The target was a DUF3107 domain-containing protein from Actinomycetes.

Target sequence: MDIRIGIFNSPREIGFETSQPAAEVEAAVAAALADPTGYLKLGDDKGRIYVVPTSGLAYVEIGSEESRRVGFVA

Starting minibinder sequence: GNKENPEDEREYTREEVERLMGRGEFRFLRRNFRLYLRYRRRGNEELAEAFLKLFRRTFERYRFRFKISFEEFLEILARQ

Computed backbone of the complex, before any changes:
């Protein structure tokens, strides 16, 4: 599952693939966004951990079967 | 876009908003809004609300660059 995270004050997005179940990712995102002092913690399929404070999150994109809609253009 | 009416109250087109806001910022907001719509359609109110809050917060951070209301921005995205 493809994840992309945008951070305020950074032109780069964080992008990675995760093997975490979709429900687990969705719960992590909901919990992070519900707490202004919280954070989003996700792991990729290489064992790397990403921790982004909620206050710095500009966007979170959770991949789906629609990931092929625009390919490399969007 | 025509500039002889600065701060006019006319409607903004999608192309005008993209230009004024910046290509990256507009794309980020659009992605959040699409996820809000996805989870709303699936009936996941908790996550839909979370993405709407994130979308609004990010929009308010970026609106400093141009005069458009949150409601106007939502309408522009919905027209697509």
């Amino acid at each position: 599952m493809d994840i992309r995270i945008g951070i305020f004050n950074s032109p780069r997005e964080i992008g990675f693939e995760t093997s975490q179940p979709a429900a687990e990712v969705e719960a992590a995102v909901a919990a992070a966004l519900a707490d202004p002092t919280g954070y989003l913690k996700l792991g990729d399929d290489k064992g790397r951990i990403y921790v982004v404070p909620t206050s710095g999150l500009a966007y979170v994109e959770i991949g789906s079967e629609e990931s092929r809609r625009v390919g490399f253009v969007a | 876009g025509n500039k002889e009416n600065p701060e006019d109250e006319r409607e903004y087109t999608r192309e005008e908003v993209e230009r004024l806001m910046g290509r990256g910022e507009f794309r980020f907001l659009r992605r959040n809004f699409r996820l809000y719509l996805r989870y709303r359609r699936r009936g996941n109110e908790e996550l839909a609300e979370a993405f709407l809050k994130l979308f609004r917060r990010t929009f308010e951070r970026y609106r400093f660059r141009f005069k458009i209301s949150f409601e106007e921005f939502l309408e522009i995205l919905a027209r697509q």

No experimental measurements were used; all structures and binding effects are computational predictions.

Relative to the starting design, which served as the first baseline, the binder edits L47P, A50T and L54F greatly weakened the predicted association. The original side chains had covered target residues E26, V29, A30 and L33 and the stretch from L57 to Y59. The mutant could not be placed reliably and was dropped. Proline may have disrupted the binder's third helix, although its effect was not isolated.

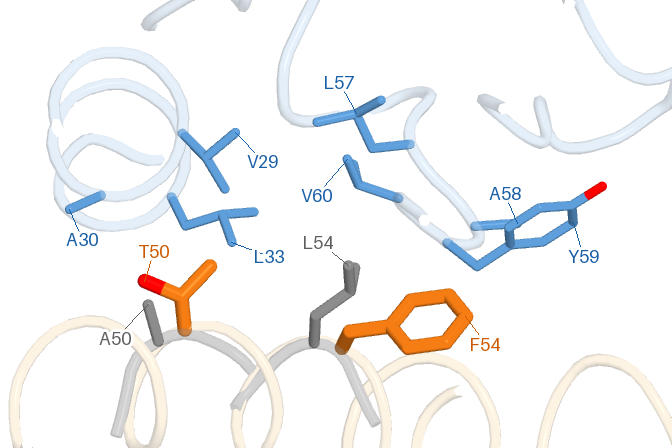
L54F and A50T, overlaid on the earlier pose near target L33 and Y59, with old side chains in gray, new ones in orange and target residues in blue. These views use one predicted model apiece and draw its polar contacts as dashes; the text follows the consensus of the predictions, so the two can differ.

The next mutant carried F28V, Y39R and T58M, which were predicted to hurt binding badly. In the baseline, binder F28 lay against target Y59, Y39 hydrogen-bonded to target E26, and T58 touched target F8 while bonding to the backbone of target A58. No dependable pose emerged to show which change mattered, and the baseline stood.

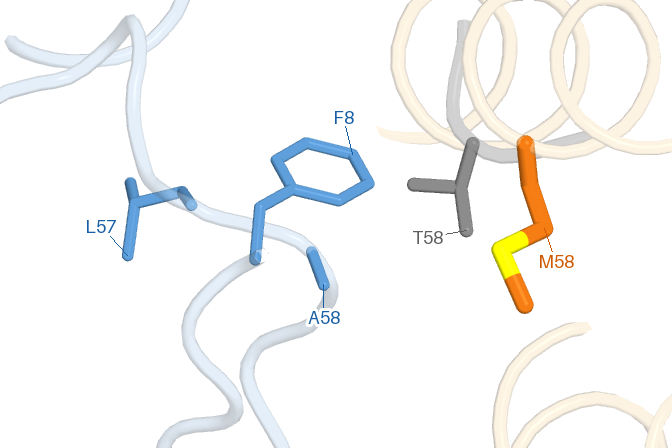
T58M, overlaid on the earlier pose beside target F8, L57 and A58.

The effect of F28A, L35S and E46P on predicted binding was strongly favorable. Binder A28 still reached target Y59, which also gained packing and a hydrogen bond from binder R31. Where leucine had pressed on target E61, S35 only grazed target V60, and P46 gave up the glutamate's contact with target A30. Smaller side chains may have let the binder's second helix settle more comfortably against the target strand. This mutant became the baseline.

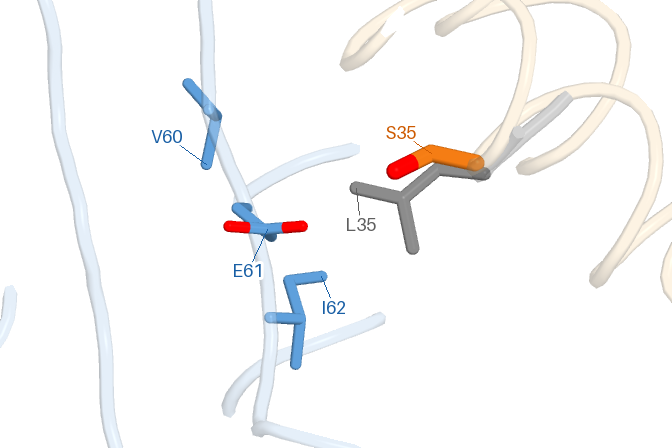
L35S beside target V60, E61 and I62.

When E11K, A50L and F55L were introduced, the computed verdict for binding was improvement. Binder A50 had touched only target L33, whereas leucine spread across A30, L33 and A34 of the target helix. Binder positions 11 and 55 had no lasting target contact before or after, so wider hydrophobic coverage was the likeliest explanation. All three edits were carried forward.

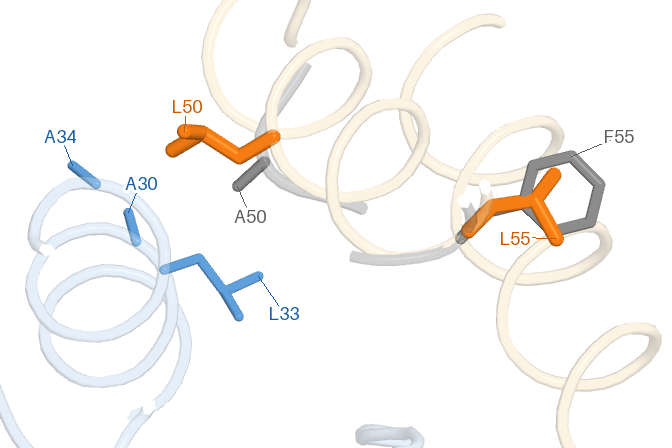
A50L and F55L, shown with target A30, L33 and A34.

Within the binding region, Y39H, L47P and T58R strongly disfavored modelled binding. They replaced the binder's hydrogen-bond partners for target E26 and the target A58 backbone, along with a leucine resting on target E26 and A30. Proline at binder position 47 again coincided with an uncertain pose, and the edits were discarded.

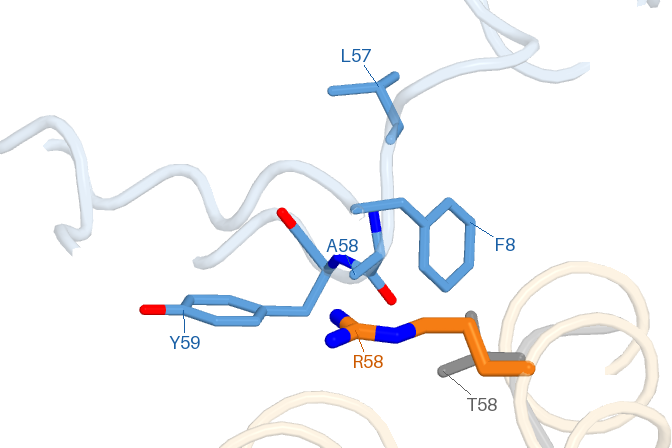
T58R, overlaid on the earlier pose near target F8, A58 and Y59.

Incorporating F51Y and F73L boosted predicted affinity. Binder F51 had lain against target V29, L33 and V60. Tyrosine lost the contact with L33 but kept the others and added a hydrogen bond to the target V60 backbone. Binder position 73 made no steady contact in either form, suggesting that the gain came from a hydroxyl satisfying a backbone group beside a hydrophobic patch. Both edits joined the baseline.

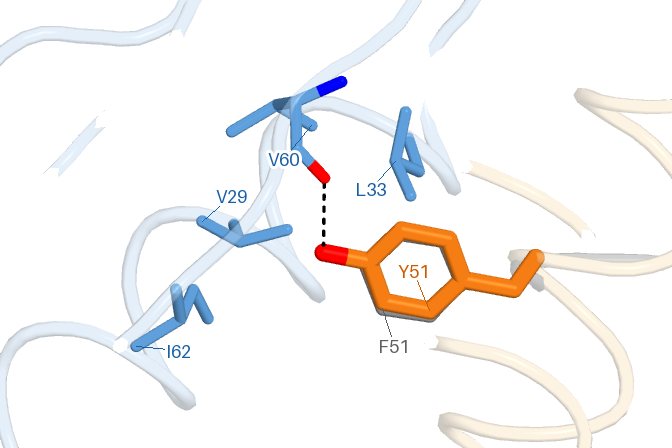
F51Y among target V29, L33, V60 and I62.

Relative to that baseline, R31K, R34A and Q80L weakened the predicted association. Binder R31 had formed salt bridges with target E13 and E61, but lysine kept only the latter. R34A removed another bridge to target E61, while binder position 80 stayed out of contact. Poorer pairing with these acidic residues probably explained the decline, and the mutant was set aside.

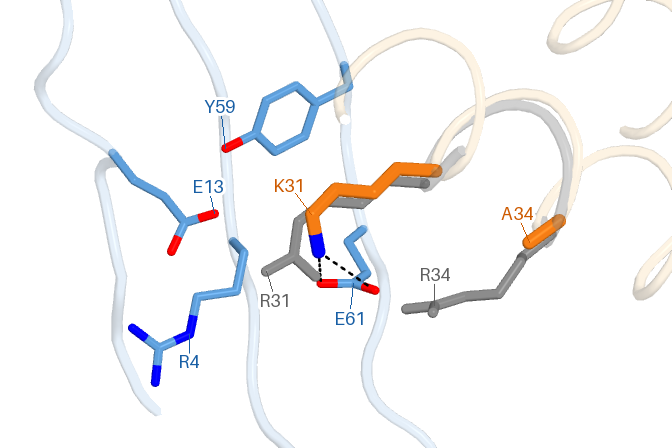
R31K and R34A near target R4, E13, Y59 and E61.

Next came L50I, Y51F and Q80M, which hurt modelled binding severely and were not kept. Binder I50 no longer reached target A34, and F51 lost both the bond to the target V60 backbone and the contact with target V29. Binder M80 did not engage the target. The result supported the earlier reading of leucine and tyrosine without separating their contributions.

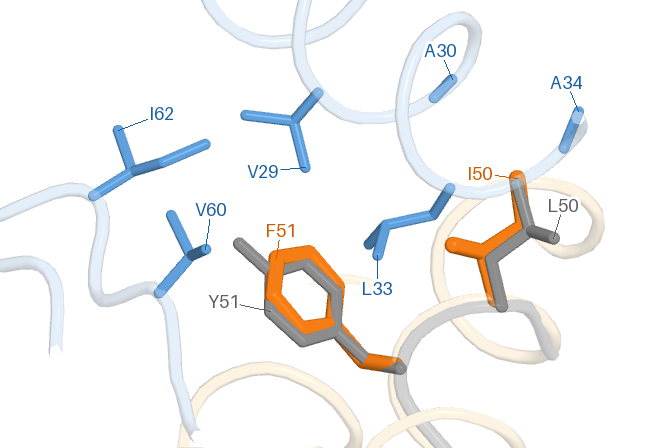
Y51F and L50I near target V29, L33, A34 and V60.

The effect of K3P, L50A and K53L on predicted binding was detrimental. Binder A50 lost touch with target A34, which L53 now contacted, and P3 remained outside the interface. Target E26 lost its polar links to binder Y39 and R42 while gaining one to binder N44. The new contacts apparently did not make up for the old, and the baseline was retained.

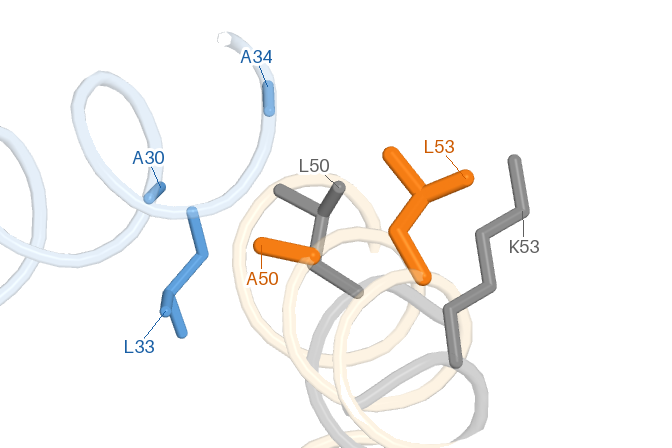
L50A and K53L beside target A30, L33 and A34.

With R31S and L50A introduced, the computed verdict was impaired binding, and neither edit was kept. Serine still touched target Y59 but could not form the arginine's salt bridges, and alanine touched only target L33. Binder R27 took over the bridges to target E13 and E61, so the reduced hydrophobic coverage may have accounted for part of the loss.

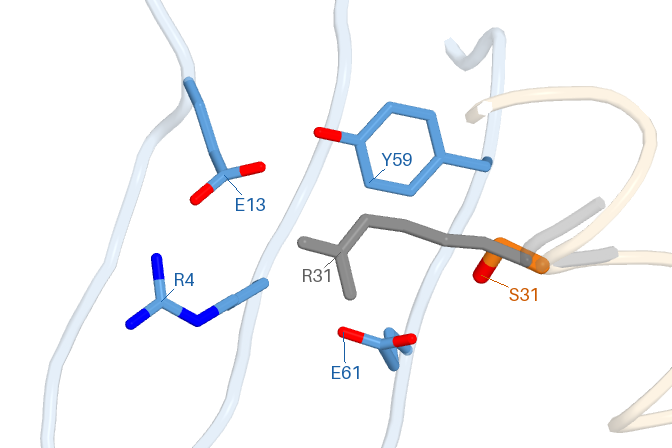
R31S near target R4, E13, Y59 and E61.

On the binding face, S35L and R61K strongly disfavored predicted binding and were rejected. Leucine pressed on target E61, which serine had only brushed. Lysine kept the arginine's contact with target F8 but lost its hydrogen bond to the target S55 backbone. The binder moved, and its R38 let go of the target I62 backbone. Crowding at binder position 35 would fit both this result and the earlier gain with serine.

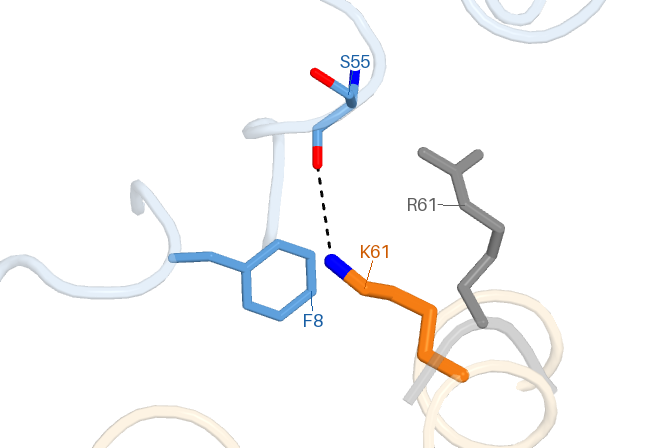
R61K near target F8 and S55, with the old binder overlaid on the new pose.

Incorporating N32A, Y51M and R61L sharply reduced predicted affinity. The original side chains had hydrogen-bonded to the target backbone at A58, V60 and S55, respectively. Their nonpolar replacements kept some contact but could not make those bonds, and the binder changed position. Such directional bonds plausibly held the two proteins in register. The baseline was unchanged.

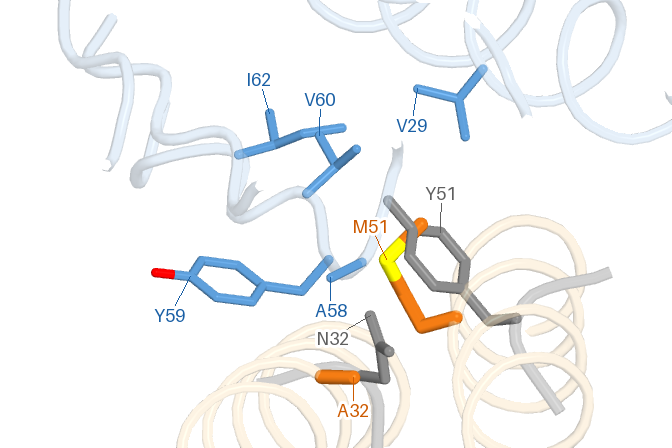
Y51M and N32A near target V29, A58, Y59 and V60.

Compared with the baseline, R31W, Y39W and R61V greatly weakened the modelled association and were discarded. Bulky rings replaced the binder's partners for target E13, E61 and E26, and valine had no side-chain donor for the target S55 backbone. Lost polar pairing was a reasonable guess, but the pose was too uncertain to reveal the new contacts.

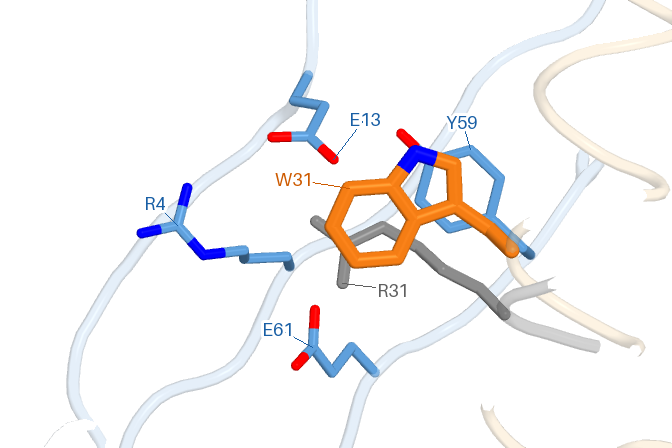
R31W with target R4, E13, Y59 and E61.

Another mutant combined A28E, N32P and L47V, which were predicted to hurt binding greatly. Binder E28 touched target F8 and A58 instead of Y59, and V47 fell short of target A30. Proline removed the asparagine's hydrogen bond to the target A58 backbone and may also have strained the binder's second helix. None of the edits was retained.

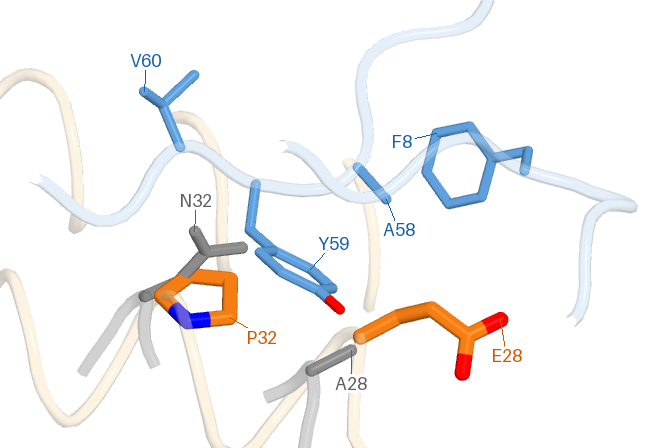
N32P and A28E near target F8, A58 and Y59.

The effect of R31K and N32H on computed binding was strongly detrimental. Lysine again bridged to target E61 but not E13, and histidine touched target Y59 without bonding to the target A58 backbone. The binder shifted, losing the hydrogen bonds of its R38 and Y39. Although polar, histidine seemed unable to reproduce the geometry of asparagine, and the baseline stood.

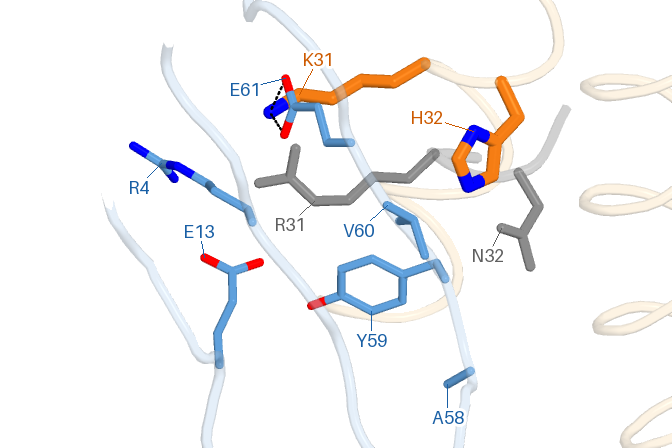
R31K and N32H near target E13, A58, Y59 and E61.

When Y39L, L47K and T58S were introduced, the predicted verdict for binding was severe impairment. Binder L39 lost the tyrosine's hold on target E26, and S58 lost the threonine's contact with target F8 and its bond to the target A58 backbone. Binder K47 traded hydrophobic packing for a salt bridge to target E26, apparently too little compensation in a displaced pose. The mutant was dropped.

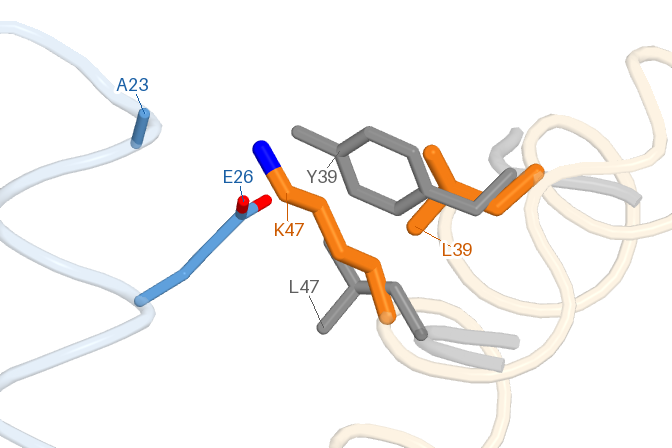
L47K and Y39L near target A23 and E26, with the old binder overlaid on the new pose.

R31Y and Y39N in the binding region, together with Q80V at the binder's end, strongly disfavored modelled binding. Tyrosine lacked the charge that had paired with target E13 and E61, and asparagine was perhaps too short to reach target E26. No trustworthy pose was available to check either idea, and the edits were not adopted.

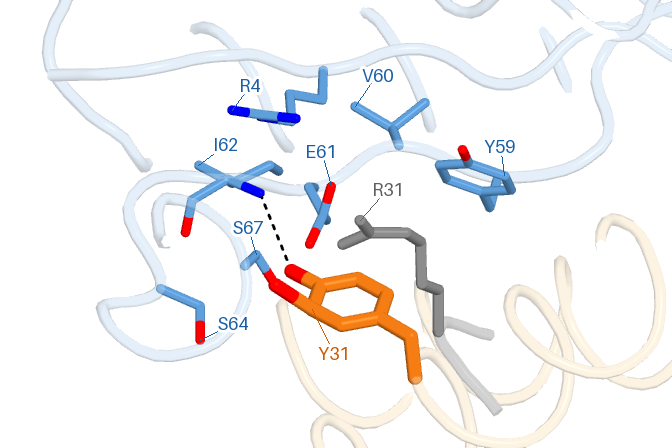
R31Y with target R4, Y59, E61 and I62.

Incorporating L54F and R61Q greatly reduced expected affinity, leaving the baseline in place. Binder L54 had touched only target L33, whereas phenylalanine also met target L57, A58 and Y59. However, binder Y51 lost its packing against target V60, and Q61 stayed on target F8 without bonding to the target S55 backbone. The larger ring may have disturbed its neighbors, or the missing bond may have outweighed the added contact.

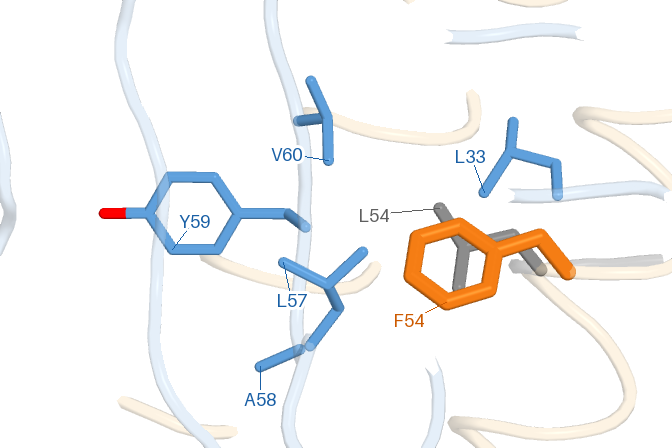
L54F among target L33, L57, A58 and Y59.

Relative to the baseline, A28E, R41I and R57Y greatly weakened the predicted association and were rejected. Binder R57 had hydrogen-bonded to the target backbone at T54 and L57, whereas tyrosine merely skimmed target S55, and neighboring binder T58 lost its packing. Binder E28 still touched target Y59, and position 41 remained out of contact. The lost backbone bonds were the most visible candidate cause, though a cost from the glutamate could not be excluded.

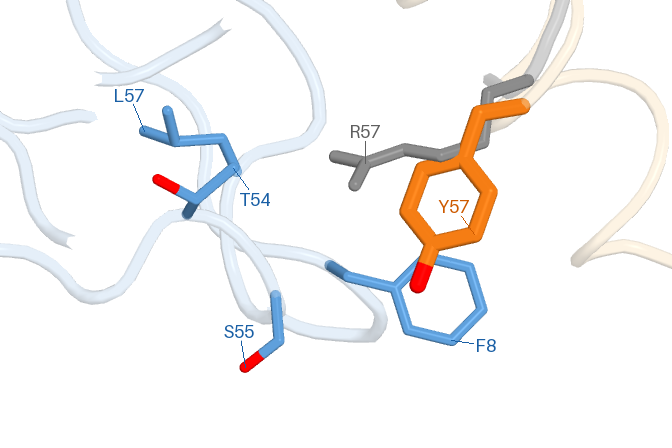
R57Y near target F8, T54, S55 and L57.

The best design overall carried E11K, F28A, L35S, E46P, A50L, F51Y, F55L and F73L. It was predicted to bind far better than the starting design, and its interface was modelled with confidence.

Final sequence: GNKENPEDERKYTREEVERLMGRGEFRALRRNFRSYLRYRRRGNEPLAELYLKLLRRTFERYRFRFKISFEELLEILARQ

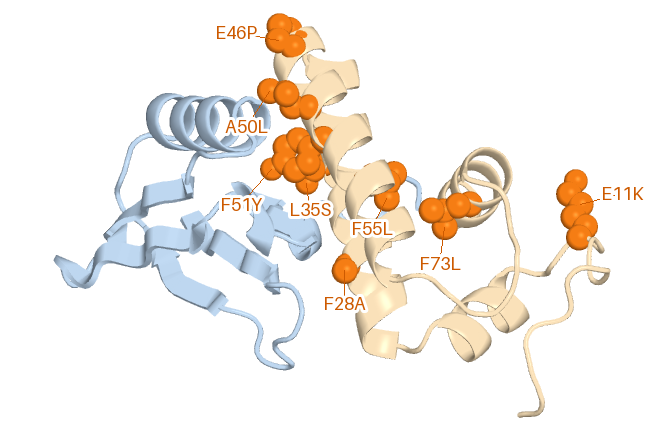
The final complex, with the target in pale blue, the binder in pale orange and side chains that differ from the start as orange spheres.

Taken together, the predictions favored a binder whose side chains hydrogen-bonded to the target backbone between T54 and I62. Binder N32 and T58 bonded to target A58, R38 to target I62, Y51 to target V60, R57 to target T54 and L57, and R61 to target S55. Around these bonds, they favored arginines at binder positions 31 and 34 facing the patch formed by target E13 and E61, and binder Y39 and R42 facing target E26. Leucines at binder positions 47, 50 and 54 covered the target helix around A30, L33 and A34, while binder T58, R61 and Y62 gathered around target F8. Small residues appeared to suit binder positions 28 and 35.

Because every mutant combined edits, these individual preferences remained inferences. The predictions argued against proline at binder positions 32 and 47, leucine at 35, shorter reach at 50, and replacing the side chains that bonded to the target's backbone or glutamates. Even conservative exchanges, such as arginine to lysine, tyrosine to phenylalanine or threonine to serine, accompanied weaker predicted binding when they gave up one of those polar links.